Mutating a helical minibinder against a fish CARD protein

The target was a CARD domain-containing protein from the fish group Percomorphaceae, and the sequence used may represent just one domain. Its binding site was a mostly helical surface bordered by loops, and the binder was a 68-residue miniprotein that met it with two helices.

Target sequence: EKMLKFVRTQFIKSVSEPVLKILLDKLLDQGVITDDEMEPISGTAERADKARDLINTVRRKGTDASLALITALHEEDPFLSDKLFSDKKLE

Starting binder sequence: MSENEREKKEVLREMARLLNKLIESGGSKKRVQQVILLIASIRNNNISYESFKEVKKEIERIAKKVNQ

A model of the two together, with the target as the first chain:
């Protein structure tokens, strides 16, 4: 089952560039993404495109990578994490 | 792989299912935060094997409440 399906669009819209850079560093340091995966994401200039590439990469890599992103986001931007995962936006 | 690592992967898979259900249903902030923090603890190897059993039981309790 693919995680993050219900929060993908809001993550792309809301995550800041500084948080994105920290998330990328954390996922690389944890071995969740490789240097080869990191490089094209870091090189993407537009914030929304960078966020899209990150969450798409994490979702493709599977459940453990998705959990790594969720936990890293909660650590670095707990307000966005709460908004994404706890806010009742589904209709 | 060791039995401990197999059980860790199984627990994380179950936690992922629970977290998805919570997110989909708009689960409480406290319950979502609780699950995320438990996932972080397990992924960082901050808990013992005996704590895995405790975490697994807690996951089952939370899942039962979500399904009510």
């Amino acid at each position: 089952e693919k995680m993050l399906k219900f929060v993908r669009t809001q993550f792309i819209k809301s995550v800041s560039e500084p948080v994105l850079k920290i998330l990328l560093d954390k996922l690389l340091d944890q071995g969740v993404i490789t240097d080869d995966e990191m490089e094209p994401i870091s090189g993407t200039a537009e914030r929304a495109d960078k966020a899209r590439d990150l969450i798409n990469t994490v979702r493709r890599k599977g459940t453990d990578a998705s959990l790594a992103l969720i936990t890293a986001l909660h650590e670095e931007d707990p307000f966005l994490s709460d908004k994404l995962f706890s806010d009742k936006k589904l209709e | 792989m060791s039995e401990n690592e197999r059980e860790k992967k199984e627990v994380l898979r179950e936690m992922a299912r629970l977290l998805n259900k919570l997110i989909e249903s708009g689960g409480s902030k406290k319950r979502v935060q609780q699950v995320i923090l438990l996932i972080a603890s397990i992924r960082n190897n901050n808990i013992s094997y005996e704590s895995f059993k405790e975490v697994k039981k807690e996951i089952e309790r939370i899942a039962k409440k979500v399904n009510q």

The site included the target's hydrophobic M3, F6, L67, I70 and F85, the polar Q30, T71 and H74, and the acidic D64, D82 and D87. All structures and effects on binding were computed rather than measured, and may be mistaken. Each candidate was made from the working design, meaning the best design so far, and compared with it.

The first candidate carried N20→K in the binder's first helix, where the asparagine rested against target M3. The mutation was predicted to destabilize the complex and was dropped. The lysine lay against target K2 instead, so it may have traded a useful contact for an approach between like charges.

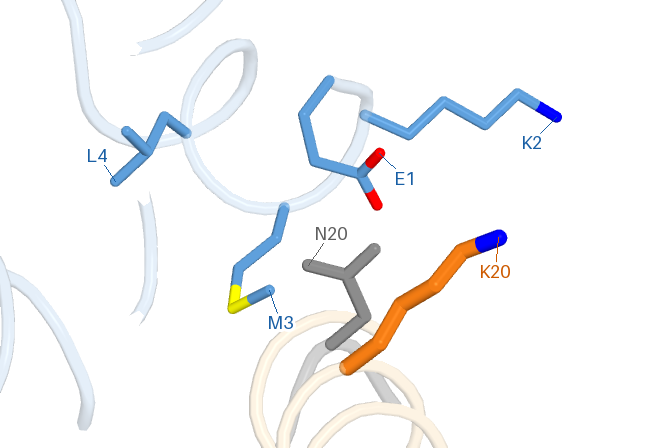
Binder N20→K near target K2 and M3, with the old side chain gray, the new one orange and target residues blue. These views use one predicted model apiece and draw its polar contacts as dashes; some don't hold up in repeat predictions, and the text doesn't count them.

Next came I36→K with I39→T in the second helix. Binder I36 had touched target I70, T71, H74 and F85, and I39 had touched L67 and T71. The pair was predicted to destabilize the complex severely, and the binder could not be placed reliably. Burying a charge and losing hydrophobic surface were both plausible causes, which this candidate could not separate.

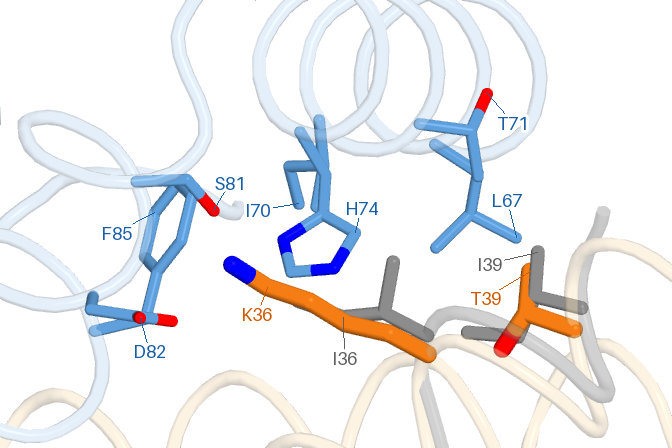
Binder I36→K and I39→T, laid onto the earlier design's pose, with target L67, I70, T71, H74 and F85.

R43→M replaced a second-helix arginine that hydrogen-bonded to target Q30, formed a salt bridge with D64 and leaned on A68. A large predicted destabilization followed, with no dependable bound arrangement. Methionine is long and flexible too, but it probably could not make up for those polar interactions.

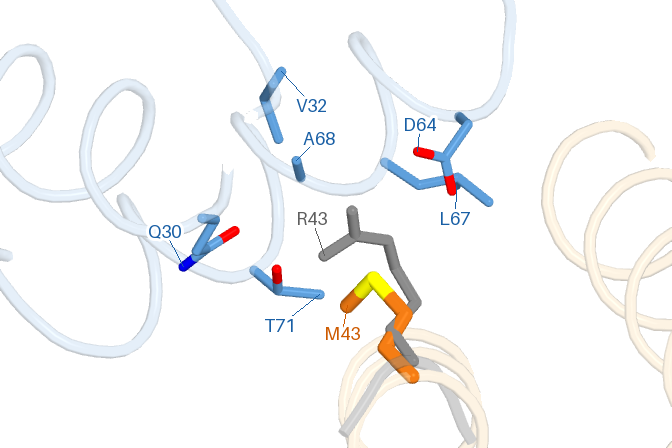
Binder R43→M, superimposed on the earlier design's pose, with target Q30, D64 and A68.

In the first helix, A16→E altered an alanine tucked against target M3 and L67. The complex was predicted to be far less stable, and its geometry was uncertain. Glutamate likely brought too much bulk, as well as a charge, into a close hydrophobic contact.

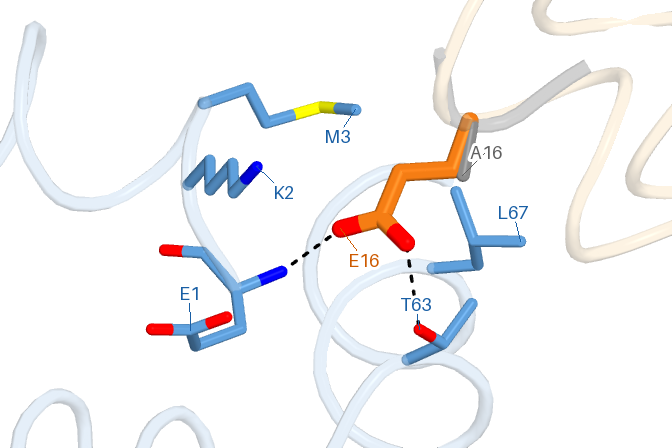
Binder A16→E with target M3, T63 and L67.

A16→W put an aromatic ring at that same position beside target M3 and L67. It too was predicted to destabilize the complex greatly, leaving no trustworthy model of binding. Since a largely nonpolar replacement also fared badly, lack of room seemed the simplest shared explanation.

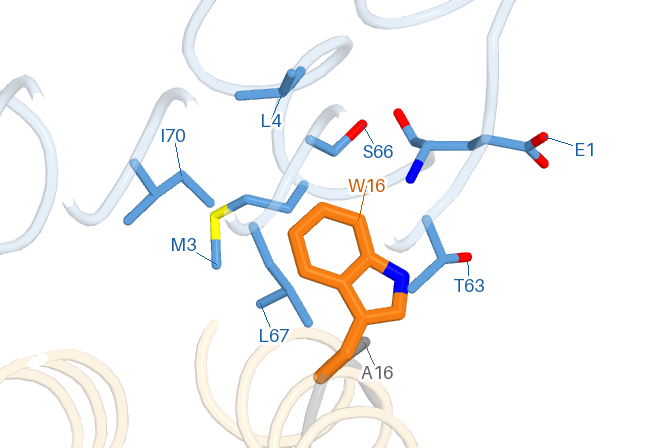
Binder A16→W with target M3, T63, L67 and I70.

V32→H changed a second-helix valine that sat against target F85. The prediction was a strong destabilization. Histidine still touched F85 and hydrogen-bonded to its backbone, and binder Q33 gained a hydrogen bond to target D82, but the salt bridge between binder K29 and D82 disappeared. The larger, more polar ring may have disturbed the local fit by more than the new bonds repaid.

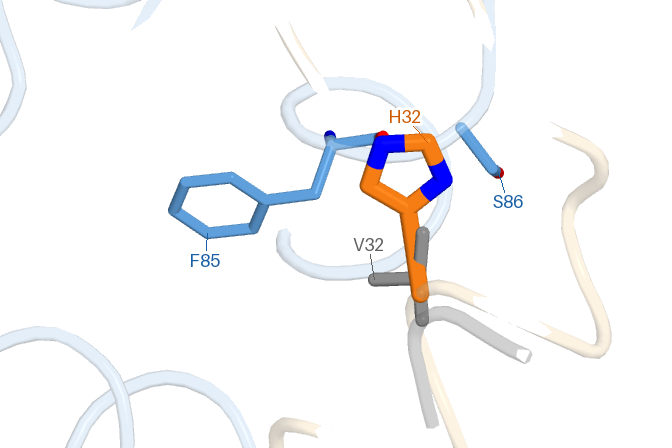
Binder V32→H with target F85 and S86.

In the loop between the binder's helices, G27→S replaced a glycine that only grazed target S86. This was predicted to stabilize the complex, and the candidate replaced the start as the working design. The S27 backbone hydrogen-bonded to the backbone of target D87, and binder Q33 gained a hydrogen bond to target D82. As the D87 bond did not use the serine hydroxyl, the benefit may have come from a loop shape better suited to the target.

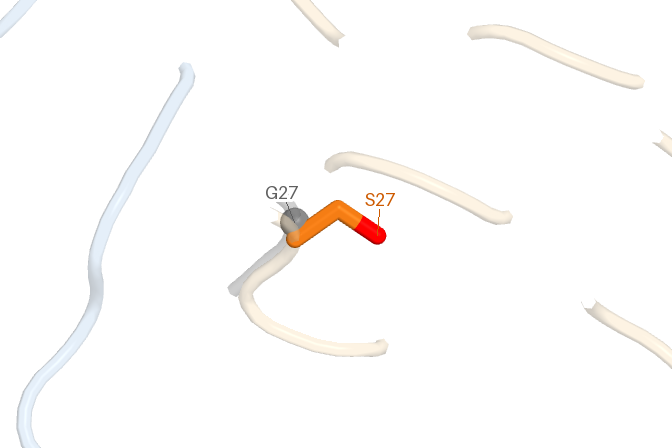
Binder G27→S, with no target residue near enough to be drawn.

I39→E placed an acid where the binder's isoleucine had met target L67 and T71. Predicted stability fell sharply, and no reliable docking emerged. A carboxylate would probably have had to shed water against L67 without a positive partner to compensate.

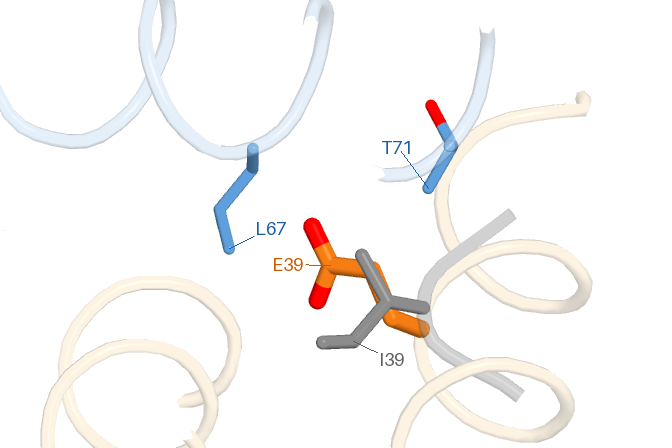
Binder I39→E, laid onto the earlier design's pose, with target L67 and T71.

Another candidate combined K29→Y and I36→L in the second helix. The lysine had formed a salt bridge with target D82, while the isoleucine lay among target I70, T71, H74 and F85. Together they were predicted to destabilize the complex heavily, and the binder's position was unresolved. The lost charge, the altered branching or both could have been responsible.

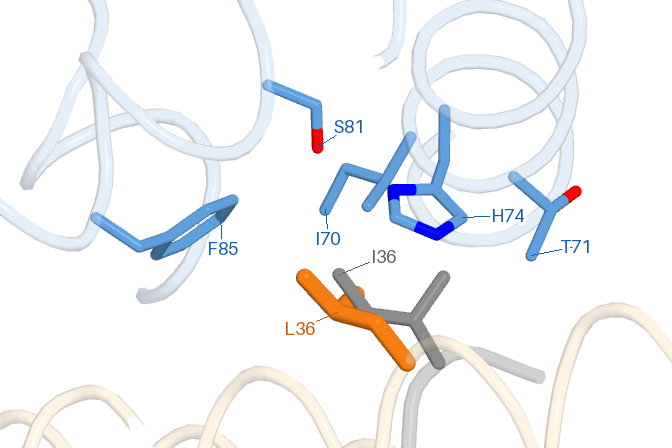
Binder I36→L with target I70, T71, H74 and F85.

S28→T came with A40→I. The loop serine had brushed target S86 and D87, and the second-helix alanine had sat against target T71. The modelled complex was greatly destabilized and had no convincing geometry. Crowding at T71 was a reasonable suspicion, although a branched residue in the loop might also have contributed.

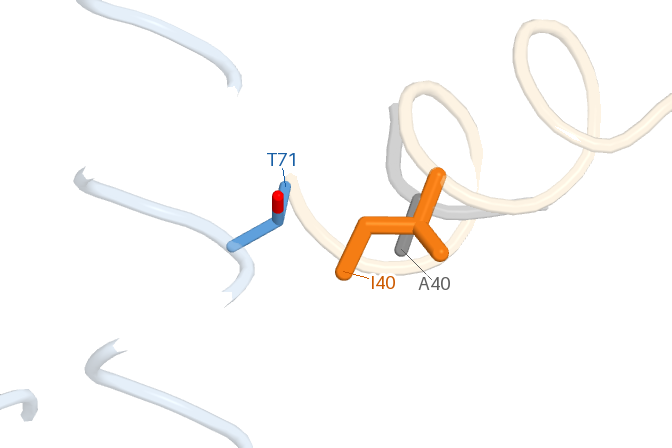
Binder A40→I, overlaid on the earlier design's pose, with target T71.

K29→S shortened the binder lysine that paired with target D82. On its own, it was predicted to destabilize the complex strongly. Serine made only glancing contact with target S86 and K89, and the backbone bond from binder S27 to target D87 was lost. This suggested that the lysine's reach to D82 also helped hold the neighboring loop in place.

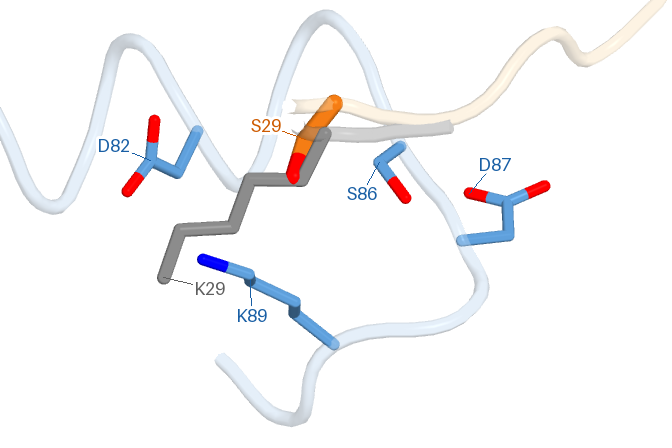
Binder K29→S with target D82, S86, D87 and K89.

S25→Q changed a first-helix residue with no persistent target contact. It was predicted to stabilize the complex and joined S27 in the working design. Glutamine made no lasting contact either, and binder I36 ceased to touch target F85, so the contacts did not explain the gain.

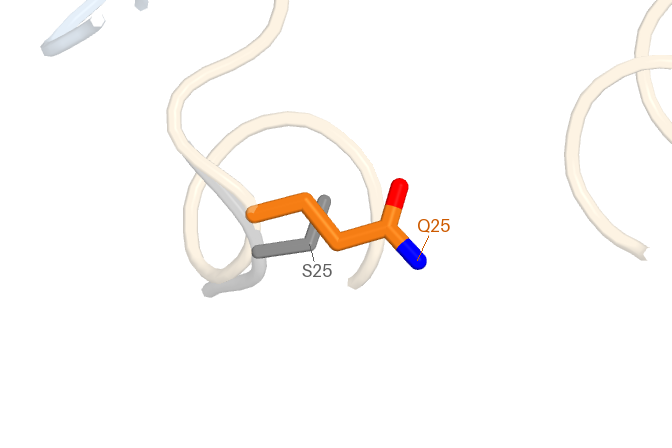
Binder S25→Q, with no target residue close enough to show.

A16→T and E24→D were then made together in the first helix, where the alanine touched target L67 and the glutamate lay against target F6. The result was a large predicted destabilization, without a credible bound structure. Threonine's extra bulk fitted the earlier signs of tight space at binder position 16, but the shorter acid at 24 could equally have mattered.

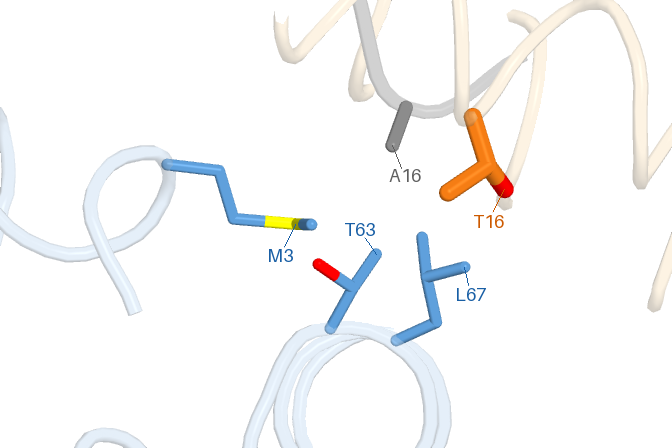
Binder A16→T with target M3, T63 and L67.

I23→L and Q33→M altered one residue in each binder helix, which had contacted target F85 and H74 respectively. This candidate was predicted to destabilize the complex substantially. Both contacts survived, and leucine also reached target M3 and F6, while binder N20 and K29 gained contacts. However, binder L19 lost target I70, and binder I36 lost target T71. The interface may have shifted at the expense of its central packing, though neither mutation could be singled out.

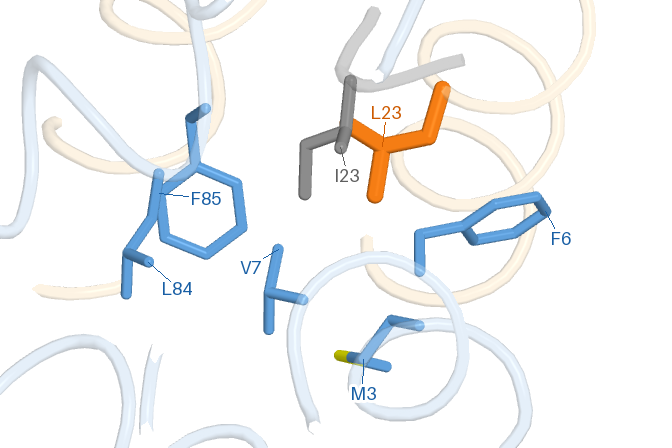
Binder I23→L with target M3, F6 and F85.

I39→T returned, this time alone, at the binder's contact with target L67 and T71. It was enough to destabilize the predicted complex severely and leave the binding mode undefined. Threonine is branched like isoleucine but smaller and polar, so together with the glutamate result this pointed to a need for hydrophobic bulk.

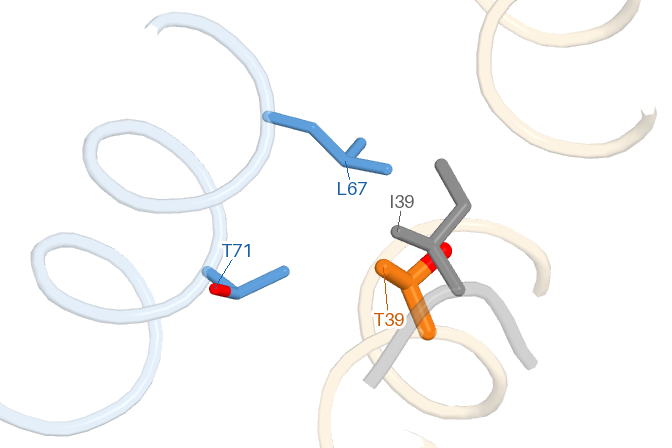
Binder I39→T with target L67 and T71.

K29→N replaced the lysine that, in this working design, still lay against target D82. Computed stability dropped steeply. Asparagine touched target S86 instead, while binder I36 regained target F85 and binder R43 engaged target Q30 and L67. As with serine, the likely shortcoming was a side chain without the length or positive charge to engage D82.

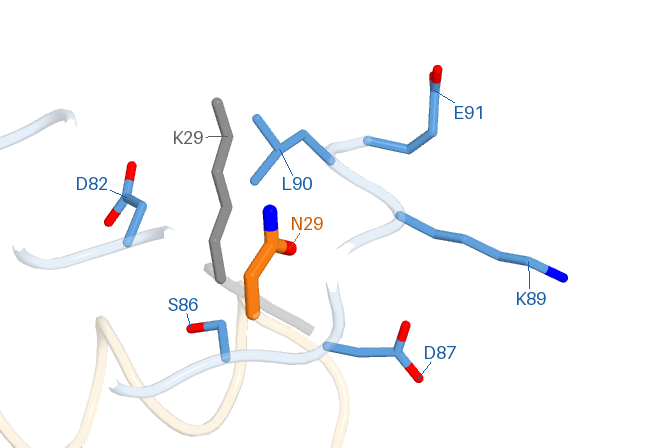
Binder K29→N with target D82, S86 and D87.

I23→V trimmed one carbon from the first-helix residue resting on target F85. The predicted destabilization was large. Valine only skimmed target F6 and F85, although binder I36, L37 and R43 picked up contacts with target F85, H74 and Q30 respectively. It was apparently too short to fill the space beside the aromatic rings.

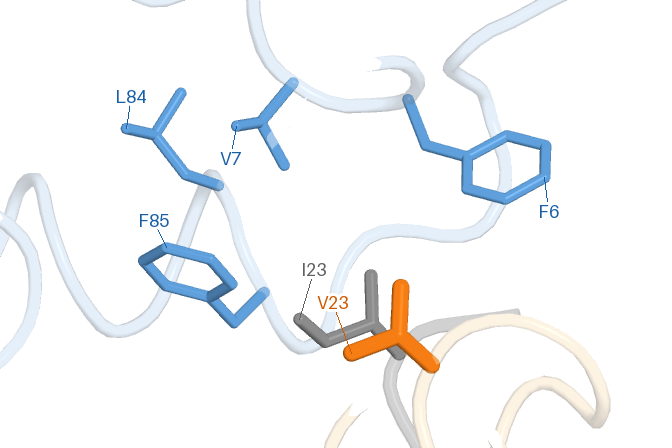
Binder I23→V with target F6, V7, L84 and F85.

N4→F and L22→M changed two first-helix residues, neither in regular contact with the target. The pair was predicted to stabilize the complex, and both entered the working design. Neither new side chain engaged the target consistently, leaving the gain unexplained and each mutation's share unknown.

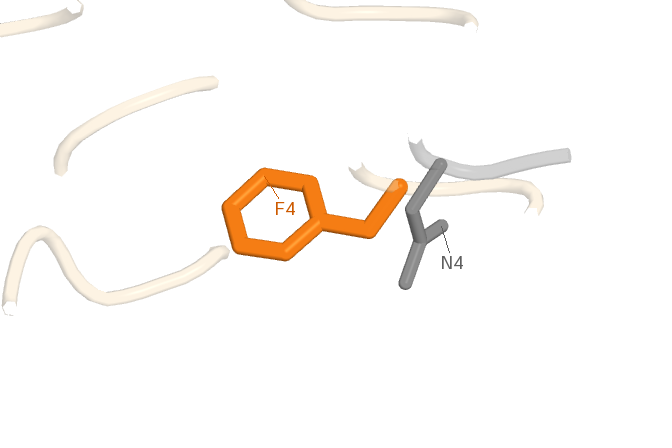
Binder N4→F, with no target residue within drawing distance.

L12→E exchanged a first-helix leucine that leaned on target L67. It was predicted to destabilize the complex greatly and was not kept. The glutamate sat close to target D64, and although binder K29 regained its salt bridge with target D82, repulsion and lost hydrophobic packing probably outweighed it.

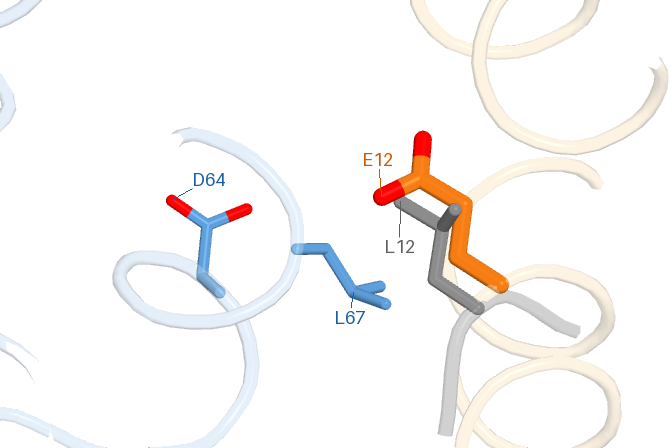
Binder L12→E with target D64 and L67.

The best design overall carried N4→F, L22→M, S25→Q and G27→S. Its complex was predicted to be far more stable than the starting one, and its interface was modelled with confidence.

Final binder sequence: MSEFEREKKEVLREMARLLNKMIEQGSSKKRVQQVILLIASIRNNNISYESFKEVKKEIERIAKKVNQ

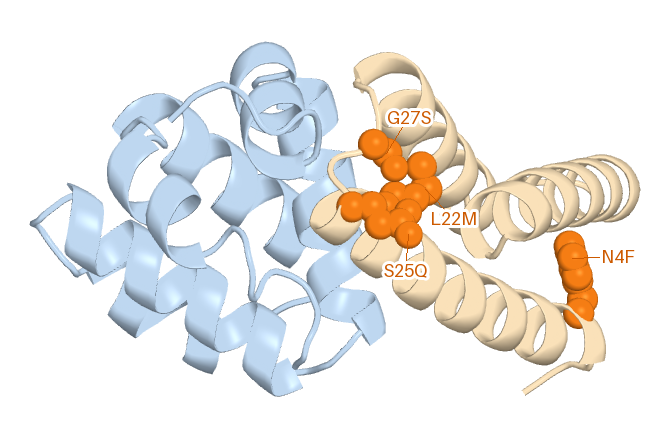
The whole final complex, with the target pale blue, the binder pale orange and side chains that differ from the start as orange spheres.

For this target, the predictions favored a closely fitted hydrophobic face: binder L12, A16 and I39 around target L67, binder L19 and I36 against target I70, and binder I23 and V32 against target F85. On the binder, they preferred a small alanine at 16, isoleucine's reach at 23, and nonpolar side chains at 12, 32 and 39. The case for keeping I36 and A40 was less direct, because they were only changed in pairs.

Around that face, the predictions favored long, positive side chains, with binder K29 near target D82 and binder R43 toward target Q30, D64 and A68, although the final model showed neither salt bridge. They also favored serine at binder position 27, whose backbone met target D87. They argued against adding acids or bulk near target L67, placing a lysine beside target K2, or giving up snug hydrophobic packing for extra polar contacts.